Swapping residues in a nanobody against a SnoaL-like domain-containing protein

The target is a SnoaL-like domain-containing protein from a Rhodobiaceae bacterium, and the binder is a nanobody. Every structure, contact and binding outcome described here was computed by a structure prediction model, and none was measured in a laboratory. Residues are numbered sequentially along each chain shown.

Target sequence: MSDNDEDIDIIKKLHNKYFELLSDNNMDELENLFSYPSAFKGFLNEIDIASDREDLKRVYEKLVSSAPQSDLDANITTSTELKNSIPYKLRDDTYVIIMEYSQYKEDKSEFFTGRACYLFTRSDDDWKISGVF

Starting nanobody sequence: QVQLVESGGGLVQAGGSLRLSCAASGITSKFFLMAWYRQDPGKQRALVARIGFASTAYYDDSVKGRFTISRDNAKNTVHLQMNSLKPEDTAVYYCNAYRWLRREHYWGQGTQVTVSS

Predicted complex (target, then binder):
């Protein structure tokens, strides 16, 4: 098995673990998945930096609080479908995953299609998330 | 299995105060957002106040300065301190808890607040 195949497996597992922990609001364990500093693009066209583990809680609270009303309003029923997650190698210590997703109204009509980008970097043979865009 | 139970509603004179409380049980995960909504007869529930996991709060303009939302993550509880109450504040108030990525909203049964002139 090539080193690229092994790295891709690790990065995909890390990406899956990220969604598990975030979905359960398990911030303490989620903080272990990131390198610091790490960069984030919010919904209001701002860049934020998590400088350390404790700062990640602030970053995610701001991200959630600034999310579109379709994500937050209890009167609006929507769903999200993950369509693709494609890893791209930038260099031996750097990967990106591009995730494609669609969002649907209660009647299942599609109203949004988008992409998110996840930056992964390796330090000391350990892969971490270094950015979410 | 998740249950939200509101308390603290009742009848109060205009200018008075009430403190609403809501406790969540049946789940060990923390909610990203907790909130209070109100419902008037024949209308959709309307957001009154929302609070994030790290206690950043949002208020509808009609209650800003009079109501304060707070939460206790260790107890999985949220509170609404309602001061300077007006007859217009009369409604059924619902506790709401939200799991952001799962898009799951949990609701309490509601508690009646009545403000008399």
């Amino acid at each position: 098995m090539s080193d690229n195949d092994e790295d891709i497996d690790i990065i995909k597992k890390l990406h899956n673990k990220y969604f598990e922990l975030l979905s359960d609001n398990n911030m303490d364990e989620l903080e272990n998945l990131f390198s610091y500093p790490s960069a984030f693009k919010g919904f209001l066209n701002e860049i934020d930096i998590a400088s350390d583990r404790e700062d990640l809680k602030r970053v995610y609270e701001k991200l959630v609080s600034s999310a579109p009303q379709s994500d937050l309003d209890a009167n609006i029923t929507t769903s999200t479908e993950l369509k693709n997650s494609i890893p791209y190698k930038l260099r031996d210590d750097t990967y990106v995953i591009i995730m494609e997703y669609s969002q649907y109204k209660e009647d299942k009509s599609e109203f949004f299609t988008g992409r998110a980008c996840y930056l992964f970097t390796r330090s000391d043979d350990d892969w971490k998330i270094s950015g979410v865009f | 299995q998740v249950q939200l139970v509101e308390s603290g509603g009742g009848l109060v004179q205009a200018g008075g105060s009430l403190r609403l409380s809501c406790a969540a049980s049946g789940i060990t995960s923390k909610f990203f957002l907790m909130a209070w909504y109100r419902q008037d007869p024949g209308k959709q529930r309307a957001l009154v106040a929302r609070i994030g996991f790290a206690s950043t709060a949002y208020y509808d303009d009609s209650v800003k300065g009079r109501f304060t939302i707070s939460r206790d993550n260790a107890k999985n509880t949220v509170h609404l301190q309602m001061n300077s109450l007006k007859p217009e504040d009369t409604a059924v108030y619902y506790c709401n808890a939200y799991r952001w990525l799962r898009r799951e909203h949990y609701w309490g049964q509601g508690t009646q607040v009545t403000v008399s002139s």

The first candidate carried p.Phe53Tyr/p.Ser55Thr/p.Thr56Leu, all in CDR2. In the starting design, the first incumbent, Phe53 lay against the target's Lys57, and the backbones of all three residues hydrogen-bonded to the target's Glu61. Thr56 also reached Glu61 with its side chain. The trio is predicted to be strongly deleterious, and the starting design stayed the incumbent. The model did not settle on a reliable docked arrangement, so there are no new contacts to compare. One plausible contributor is Leu56, whose greasy side chain cannot hydrogen-bond to Glu61 as threonine did.

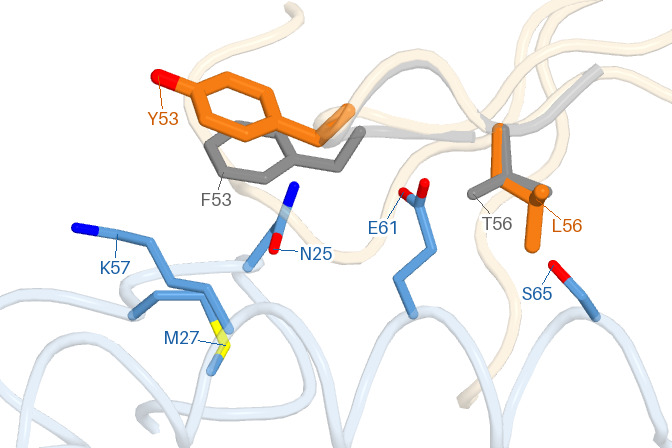
Close-up of p.Phe53Tyr and p.Thr56Leu, with the variant laid onto the earlier design's pose, old side chains gray, new ones orange, and target residues including Lys57 and Glu61 blue. These views use one predicted model apiece and draw its polar contacts as dashes; the text follows the consensus of the predictions, so the two can differ.

Next came p.Ser29Pro/p.Phe32Arg/p.Ser55Glu, two swaps in CDR1 and one in CDR2. Ser29 made only slight contact with the target's Asp24. Phe32 sat against Leu22, Asn25 and Val64 of the target, while Ser55 offered a backbone hydrogen bond to Glu61. Computed binding went down sharply, and the incumbent was kept. Again the predicted placement was too uncertain to read. Charge offers a likely partial reason: Arg32 would bring a positive charge to a partly greasy patch, and Glu55 a negative one close to the target's own Glu61.

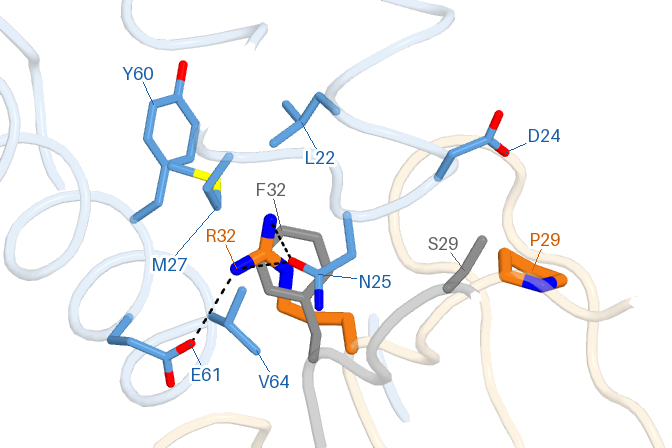
Close-up of p.Phe32Arg and p.Ser29Pro, with target residues including Leu22, Asn25, Glu61 and Val64.

The candidate p.Ser29Asp/p.Arg103Ser paired a CDR1 swap with one in CDR3. Ser29 was still a minor neighbor of Asp24. Arg103 was far busier: it formed a salt bridge with the target's Asp71 and hydrogen-bonded to the backbone of Ser70 and to Thr78 and Thr80. This pair is predicted to be highly damaging, so nothing was carried forward. No dependable pose came out, but serine is short and uncharged and could not replace arginine's salt bridge. Asp29 may also have added repulsion near Asp24.

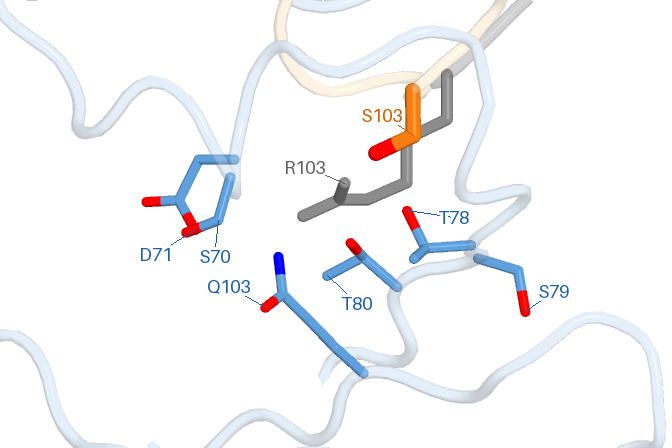
Close-up of p.Arg103Ser, with target residues including Ser70, Asp71, Thr78 and Thr80.

A gentler change at the same arginine appeared in p.Phe31Trp/p.Arg50Pro/p.Arg103Lys. Phe31, in CDR1, gave a backbone hydrogen bond to the target's Asn25. Arg50, in CDR2, rested on Leu72, and Arg103 held the network just described. Computed binding dropped by a large margin, and the incumbent did not change. With no trustworthy pose, the three swaps cannot be separated. Lysine keeps the positive charge but has fewer hydrogen-bonding groups than arginine, which may have cost part of that network.

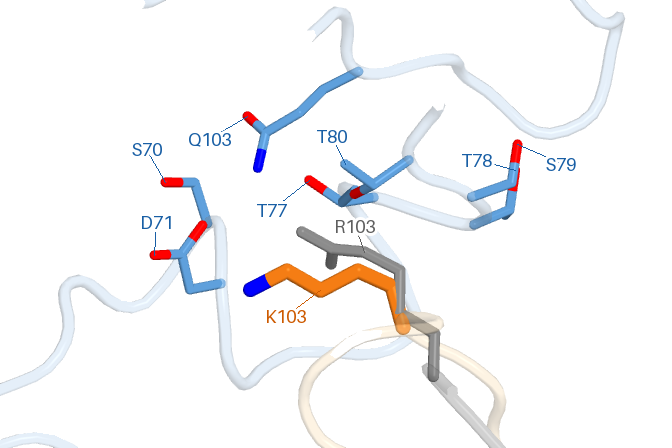
Close-up of p.Arg103Lys, with target residues including Ser70, Asp71, Thr78 and Thr80.

The candidate p.Phe32Met/p.Trp100Phe/p.Leu101Phe changed one CDR1 residue and two neighbors in CDR3. Phe32 touched Leu22, Asn25 and Val64. Trp100 lay against Leu22, Tyr60, Leu63 and Val64, and Leu101 against Leu22 and Ser23. Together the swaps are predicted to be beneficial, and all three were carried forward in a new incumbent. Met32 kept its predecessor's contacts, Phe100 retained only Val64, and Phe101 reached Phe19, Leu22 and Leu82. The salt bridge from Arg102 to Asp24 disappeared. A larger aromatic side chain at 101 probably suits these greasy neighbors, though the gain belongs to the trio.

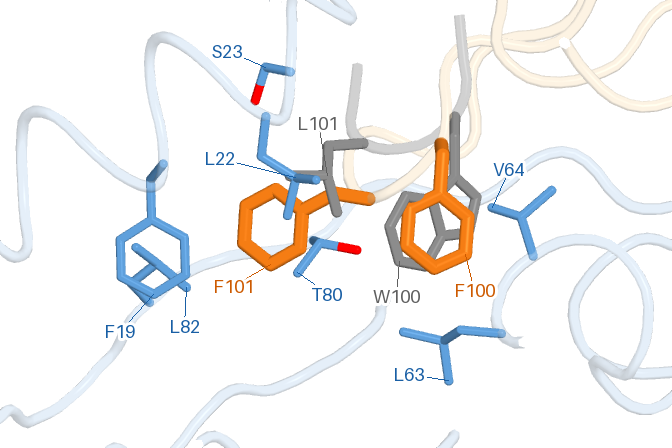
Close-up of p.Trp100Phe and p.Leu101Phe, with target residues including Phe19, Leu22, Val64 and Leu82.

Two CDR2 neighbors changed in p.Phe53Lys/p.Ala54Leu. In the new incumbent, Phe53 lay against the target's Met27, Lys57, Tyr60 and Glu61, and its backbone hydrogen-bonded to Glu61. Ala54 made the same kind of backbone bond and touched Glu61. Computed binding went up, and both swaps joined the incumbent. Lys53 kept the backbone bond but lost the side-chain packing, whereas Leu54 now covered Lys57, Arg58 and Glu61. The larger nonpolar surface of leucine may have helped, but the pair was not tested apart.

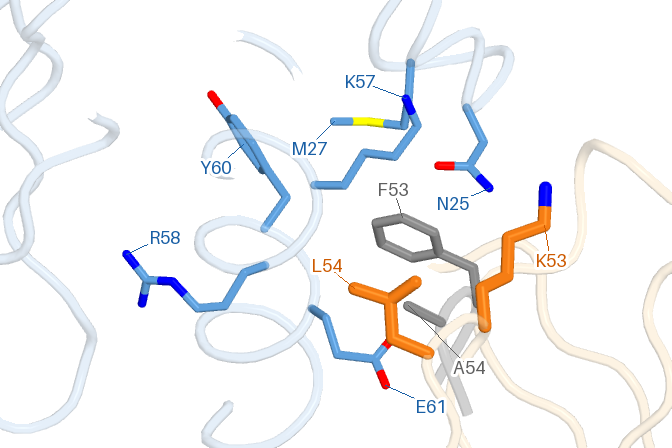
Close-up of p.Phe53Lys and p.Ala54Leu, with target residues including Met27, Lys57, Arg58 and Glu61.

The next candidate, p.Leu33Tyr/p.Leu54Arg/p.Phe100His, spanned all three loops. Leu33 in CDR1 sat on the target's Val64, and Leu54 had the contacts just described. Phe100 now lay against Val64, Ala67, Asp71 and Leu72. The combination is predicted to be severely deleterious, leaving the incumbent in place. The interface could not be modelled with confidence. Arg54 would place a positive charge near Lys57 and Arg58, and histidine is more polar than phenylalanine beside Val64 and Leu72; either could have contributed.

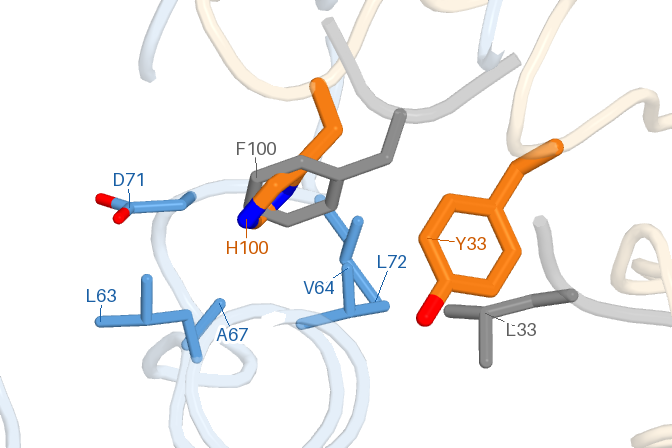
Close-up of p.Phe100His and p.Leu33Tyr, with target residues including Val64, Ala67, Asp71 and Leu72.

In p.Gly52Ser/p.Leu54Trp/p.Phe101Gly, two swaps fell in CDR2 and one in CDR3. Gly52 grazed Glu61, Leu54 covered Lys57, Arg58 and Glu61, and Phe101 nestled against Leu22, Tyr60 and Val64. Computed binding fell a long way, and all three swaps were dropped. Trp54 moved to Tyr60, Glu61 and Val64, while Lys53 gained a hydrogen bond to Asn25. Gly101 kept only faint contacts, and Lys30 lost its salt bridge to Asp24. Glycine has no side chain with which to replace phenylalanine's nonpolar surface, a probable part of the loss.

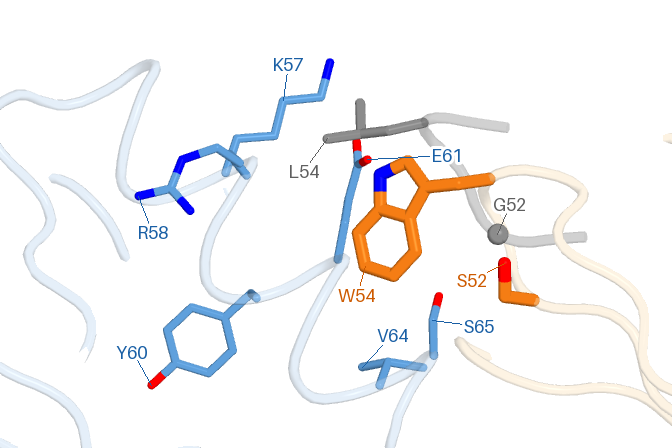
Close-up of p.Leu54Trp and p.Gly52Ser, with target residues including Lys57, Tyr60, Glu61 and Val64.

The candidate p.Leu33Ile/p.Thr56Leu/p.Tyr98Ser again touched each loop. Leu33 rested on Val64. Thr56 bonded to Glu61 through both backbone and side chain and also touched Ser65, and Tyr98 in CDR3 hydrogen-bonded to the backbone of Asp71 and leaned on Leu72. The set is predicted to be very damaging, and the incumbent survived. Ile33 preserved the Val64 contact, and Leu56 kept its backbone bond but not the side-chain one. Ser98 had no steady partner at all. Losing polar and aromatic contacts at 56 and 98 fits the result, without showing which mattered more.

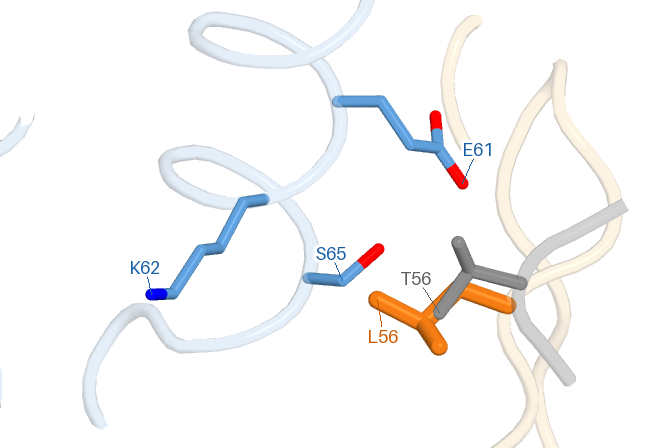
Close-up of p.Thr56Leu, with target residues Glu61, Lys62 and Ser65.

With p.Ser29Gly/p.Leu54Phe/p.Phe101Leu, position 101 returned to its starting residue. Ser29 supplied a backbone hydrogen bond to Asn25, Leu54 lay over Lys57, Arg58 and Glu61, and Phe101 touched Leu22, Tyr60 and Val64. Computed binding went down heavily, so the incumbent was retained. Gly29 only brushed Asn25, Phe54 lost Arg58, and Leu101 swapped Tyr60 and Val64 for Ser23. The smaller, non-aromatic side chain at 101 may explain some of the fall.

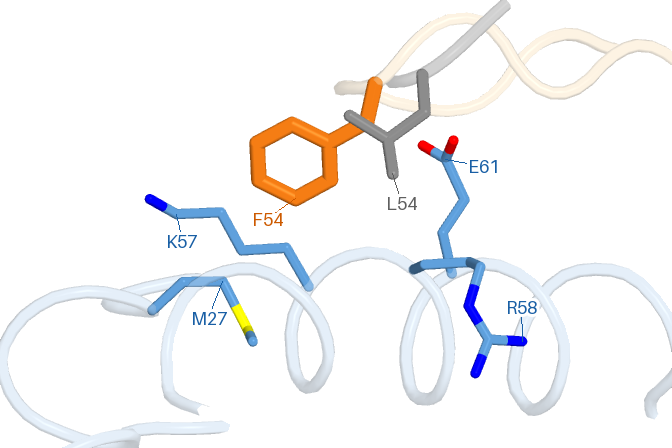
Close-up of p.Leu54Phe, with target residues Met27, Lys57, Arg58 and Glu61.

The pair p.Met32Leu/p.Lys53Phe put the starting phenylalanine back at 53. Met32 lay against Asn25 and Val64, and Lys53 gave its backbone hydrogen bond to Glu61. This candidate is predicted to be deleterious, though less drastically than many others, and neither swap was kept. Leu32 was left with a weak touch on Asn25, and Phe53 still made its backbone bond. Nearby, Lys30 lost its salt bridge with Asp24. The loss of that charge pairing is one possible reason.

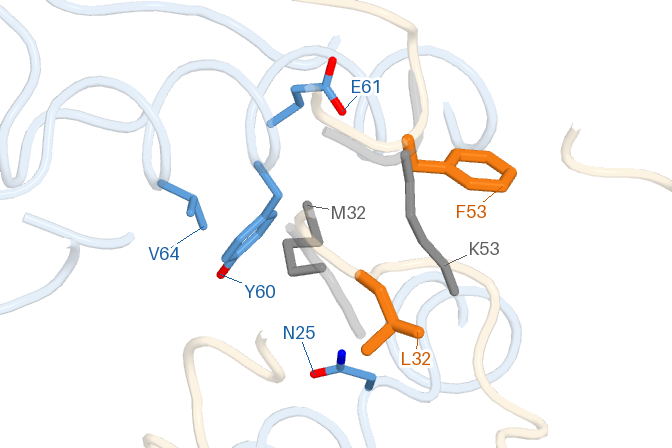
Close-up of p.Met32Leu and p.Lys53Phe, with target residues Asn25, Tyr60, Glu61 and Val64.

Leucine was tried at 32 again in p.Phe31Gly/p.Met32Leu/p.Gly52Arg. Phe31 had slight contact with Asn25, Met32 touched Asn25 and Val64, and Gly52 came near Glu61. The result is predicted to be markedly damaging, and the incumbent remained. The binder shifted on the target: Arg52 hydrogen-bonded to the backbones of Ser65 and Ala67, but Gly31 and Leu32 lost steady contact. The new polar bonds evidently did not compensate in the model, perhaps because CDR1 had given up so much side-chain surface.

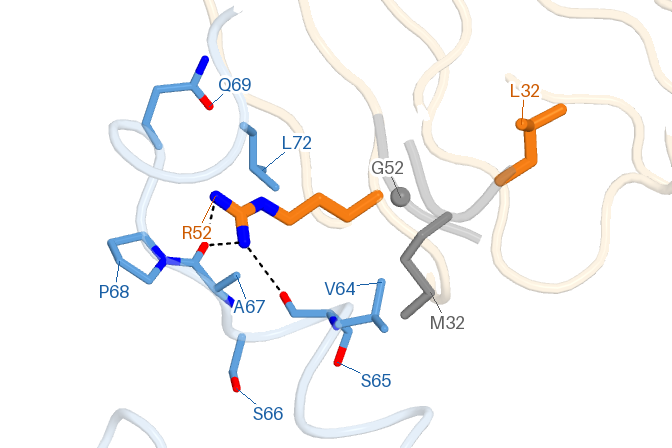
Close-up of p.Gly52Arg and p.Met32Leu, with the old binder laid onto the new pose and target residues including Val64, Ser65 and Ala67.

The candidate p.Leu54Phe/p.Phe100Leu exchanged an aliphatic and an aromatic residue between CDR2 and CDR3. Leu54 covered Lys57, Arg58 and Glu61, while Phe100 sat among Val64, Ala67, Asp71 and Leu72. Computed binding collapsed, and neither swap was adopted. Both new side chains are nonpolar, so greasiness alone does not seem to satisfy these sites. The modelled pose was too unsure to say more.

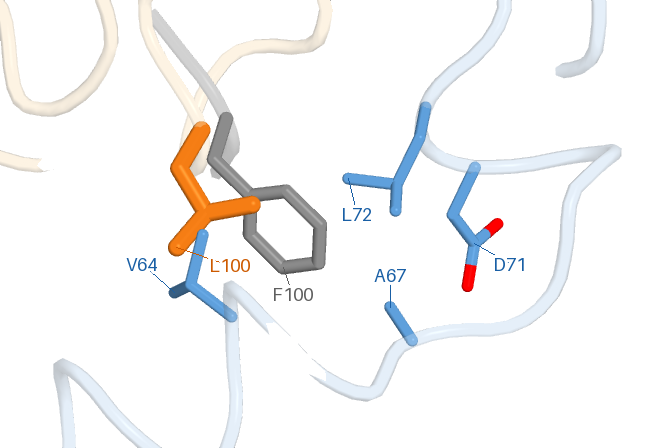
Close-up of p.Phe100Leu, with the variant laid onto the earlier design's pose and target residues Val64, Ala67, Asp71 and Leu72.

Next was p.Thr56Ile/p.Asn96Leu/p.Arg99Ser. Thr56 held Glu61 by backbone and side chain, Asn96 in CDR3 lay at the edge of Ala74, and Arg99 formed a salt bridge with Asp24. The trio is predicted to be profoundly deleterious, and the incumbent stood. Ile56 touched only Ser65, and neither Leu96 nor Ser99 had a steady partner. Arg102 picked up a salt bridge with Asp24, yet this did not rescue the candidate. The lost polar contacts with Glu61 are a likely contributor.

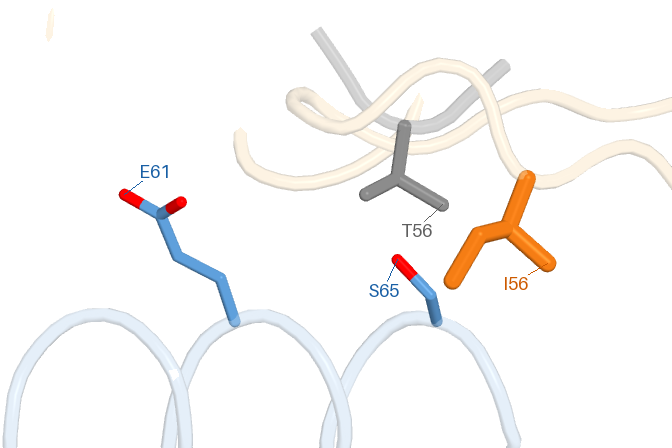
Close-up of p.Thr56Ile, with target residues Glu61 and Ser65.

In CDR3, p.Tyr98Phe/p.Phe100Tyr effectively moved a hydroxyl group from one residue to the other. Tyr98 hydrogen-bonded to the backbone of Asp71 and touched Leu72, and Phe100 lay against Val64, Ala67, Asp71 and Leu72. The exchange is predicted to be neutral, so the incumbent was left unchanged. Phe98 kept Leu72 but lost the hydrogen bond, while Tyr100 kept every neighbor and gained one to Asp71. One polar contact probably offset the other, with both rings preserved.

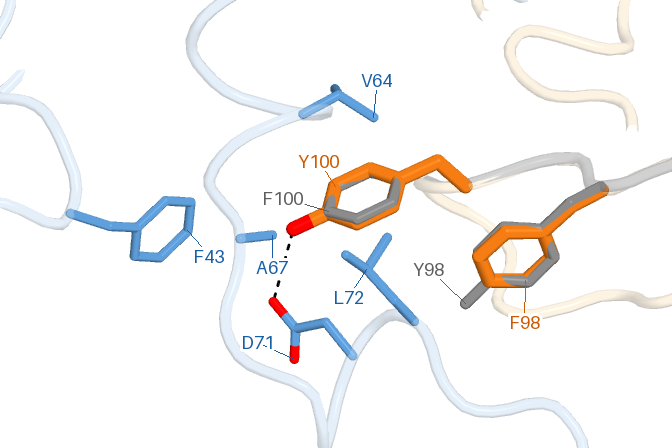
Close-up of p.Phe100Tyr and p.Tyr98Phe, with target residues including Val64, Ala67, Asp71 and Leu72.

The candidate p.Met32Phe/p.Leu54Glu/p.Arg99Lys restored the starting residue at 32. Met32 touched Asn25 and Val64, Leu54 covered Lys57, Arg58 and Glu61, and Arg99 paired with Asp24. Computed binding went down greatly, and none of the swaps was carried forward. Phe32 found no steady contact, and Lys99 hydrogen-bonded to the backbone of Ser23 instead of pairing with Asp24. Glu54 sat close to Glu61, where two negative charges would be expected to repel.

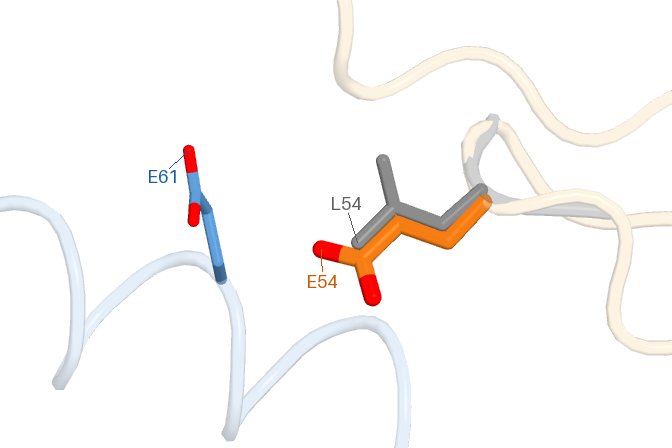
Close-up of p.Leu54Glu, with the old binder laid onto the new pose and target residue Glu61.

The candidate p.Ser29Gly/p.Lys30Phe/p.Ser55Gly combined two CDR1 swaps with one in CDR2. Ser29 gave a backbone hydrogen bond to Asn25, Lys30 made a salt bridge with Asp24, and Ser55 contributed a backbone bond to Glu61. The trio is predicted to be advantageous, and all three swaps entered the incumbent. Phe30 spread over Met27, Lys57, Tyr60 and Glu61, and its backbone bonded with that of Asn25. Gly55 kept its bond to Glu61. Phe31 gained contact with Leu22 and Asn25, although Met32 lost its contacts and Arg99 its salt bridge. Added aromatic surface at 30 plausibly outweighed the lost charge pairs, but the swaps were not separated.

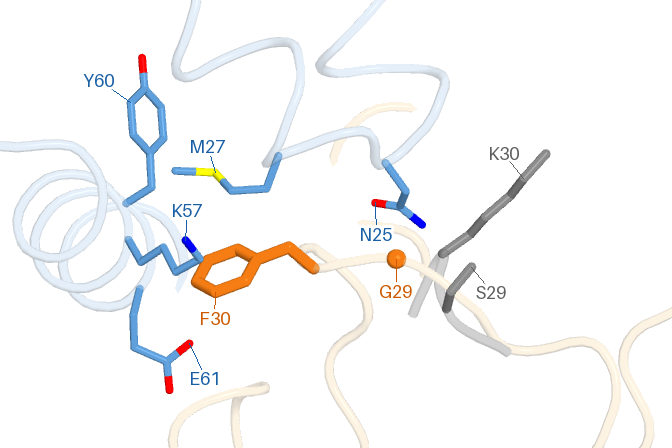
Close-up of p.Lys30Phe and p.Ser29Gly, with the old binder laid onto the new pose and target residues Asn25, Met27, Lys57, Tyr60 and Glu61.

That last candidate is the overall best, with computed binding far above the starting design. It carries eight swaps: p.Ser29Gly/p.Lys30Phe/p.Phe32Met/p.Phe53Lys/p.Ala54Leu/p.Ser55Gly/p.Trp100Phe/p.Leu101Phe.

Final nanobody sequence: QVQLVESGGGLVQAGGSLRLSCAASGITGFFMLMAWYRQDPGKQRALVARIGKLGTAYYDDSVKGRFTISRDNAKNTVHLQMNSLKPEDTAVYYCNAYRFFRREHYWGQGTQVTVSS

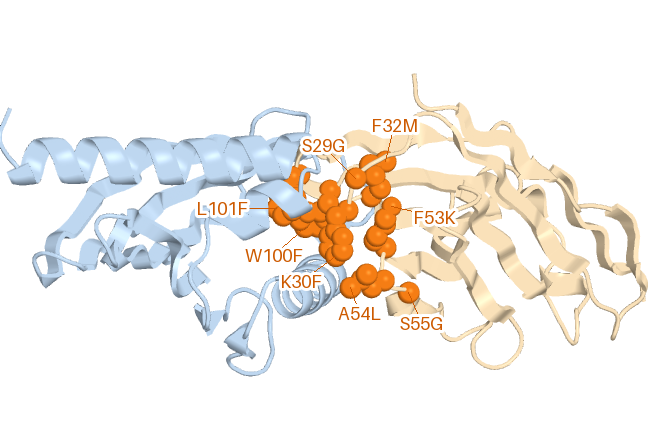
The whole final complex, with the target in pale blue, the binder in pale orange, and the side chains that differ from the start as orange spheres.

Taken together, the predictions favor a binder that offers this target aromatic surface from CDR1 and CDR3, framed by well-placed polar contacts. In CDR1, phenylalanines at 30 and 31 cover the area around Leu22, Asn25, Met27 and Tyr60. In CDR2, the backbone from 53 to 56 lines up with Glu61. Leucine is the favored residue at 54, where arginine, tryptophan, phenylalanine and glutamate all appeared in losing sets. Threonine suits 56, since its side chain also bonds to Glu61; leucine and isoleucine there came only with losses. In CDR3, aromatic rings serve at 98, 100 and 101, and arginine at 103 answers Asp71, with arginines 99 and 102 facing Ser23 and Asp24. The predictions advise against adding acids near Glu61, trimming Arg103, or shrinking the ring at 101. Every candidate combined swaps, so these are patterns across sets, not proven effects of single residues. Context matters too: glycine at 29 appeared in both a losing and a winning set.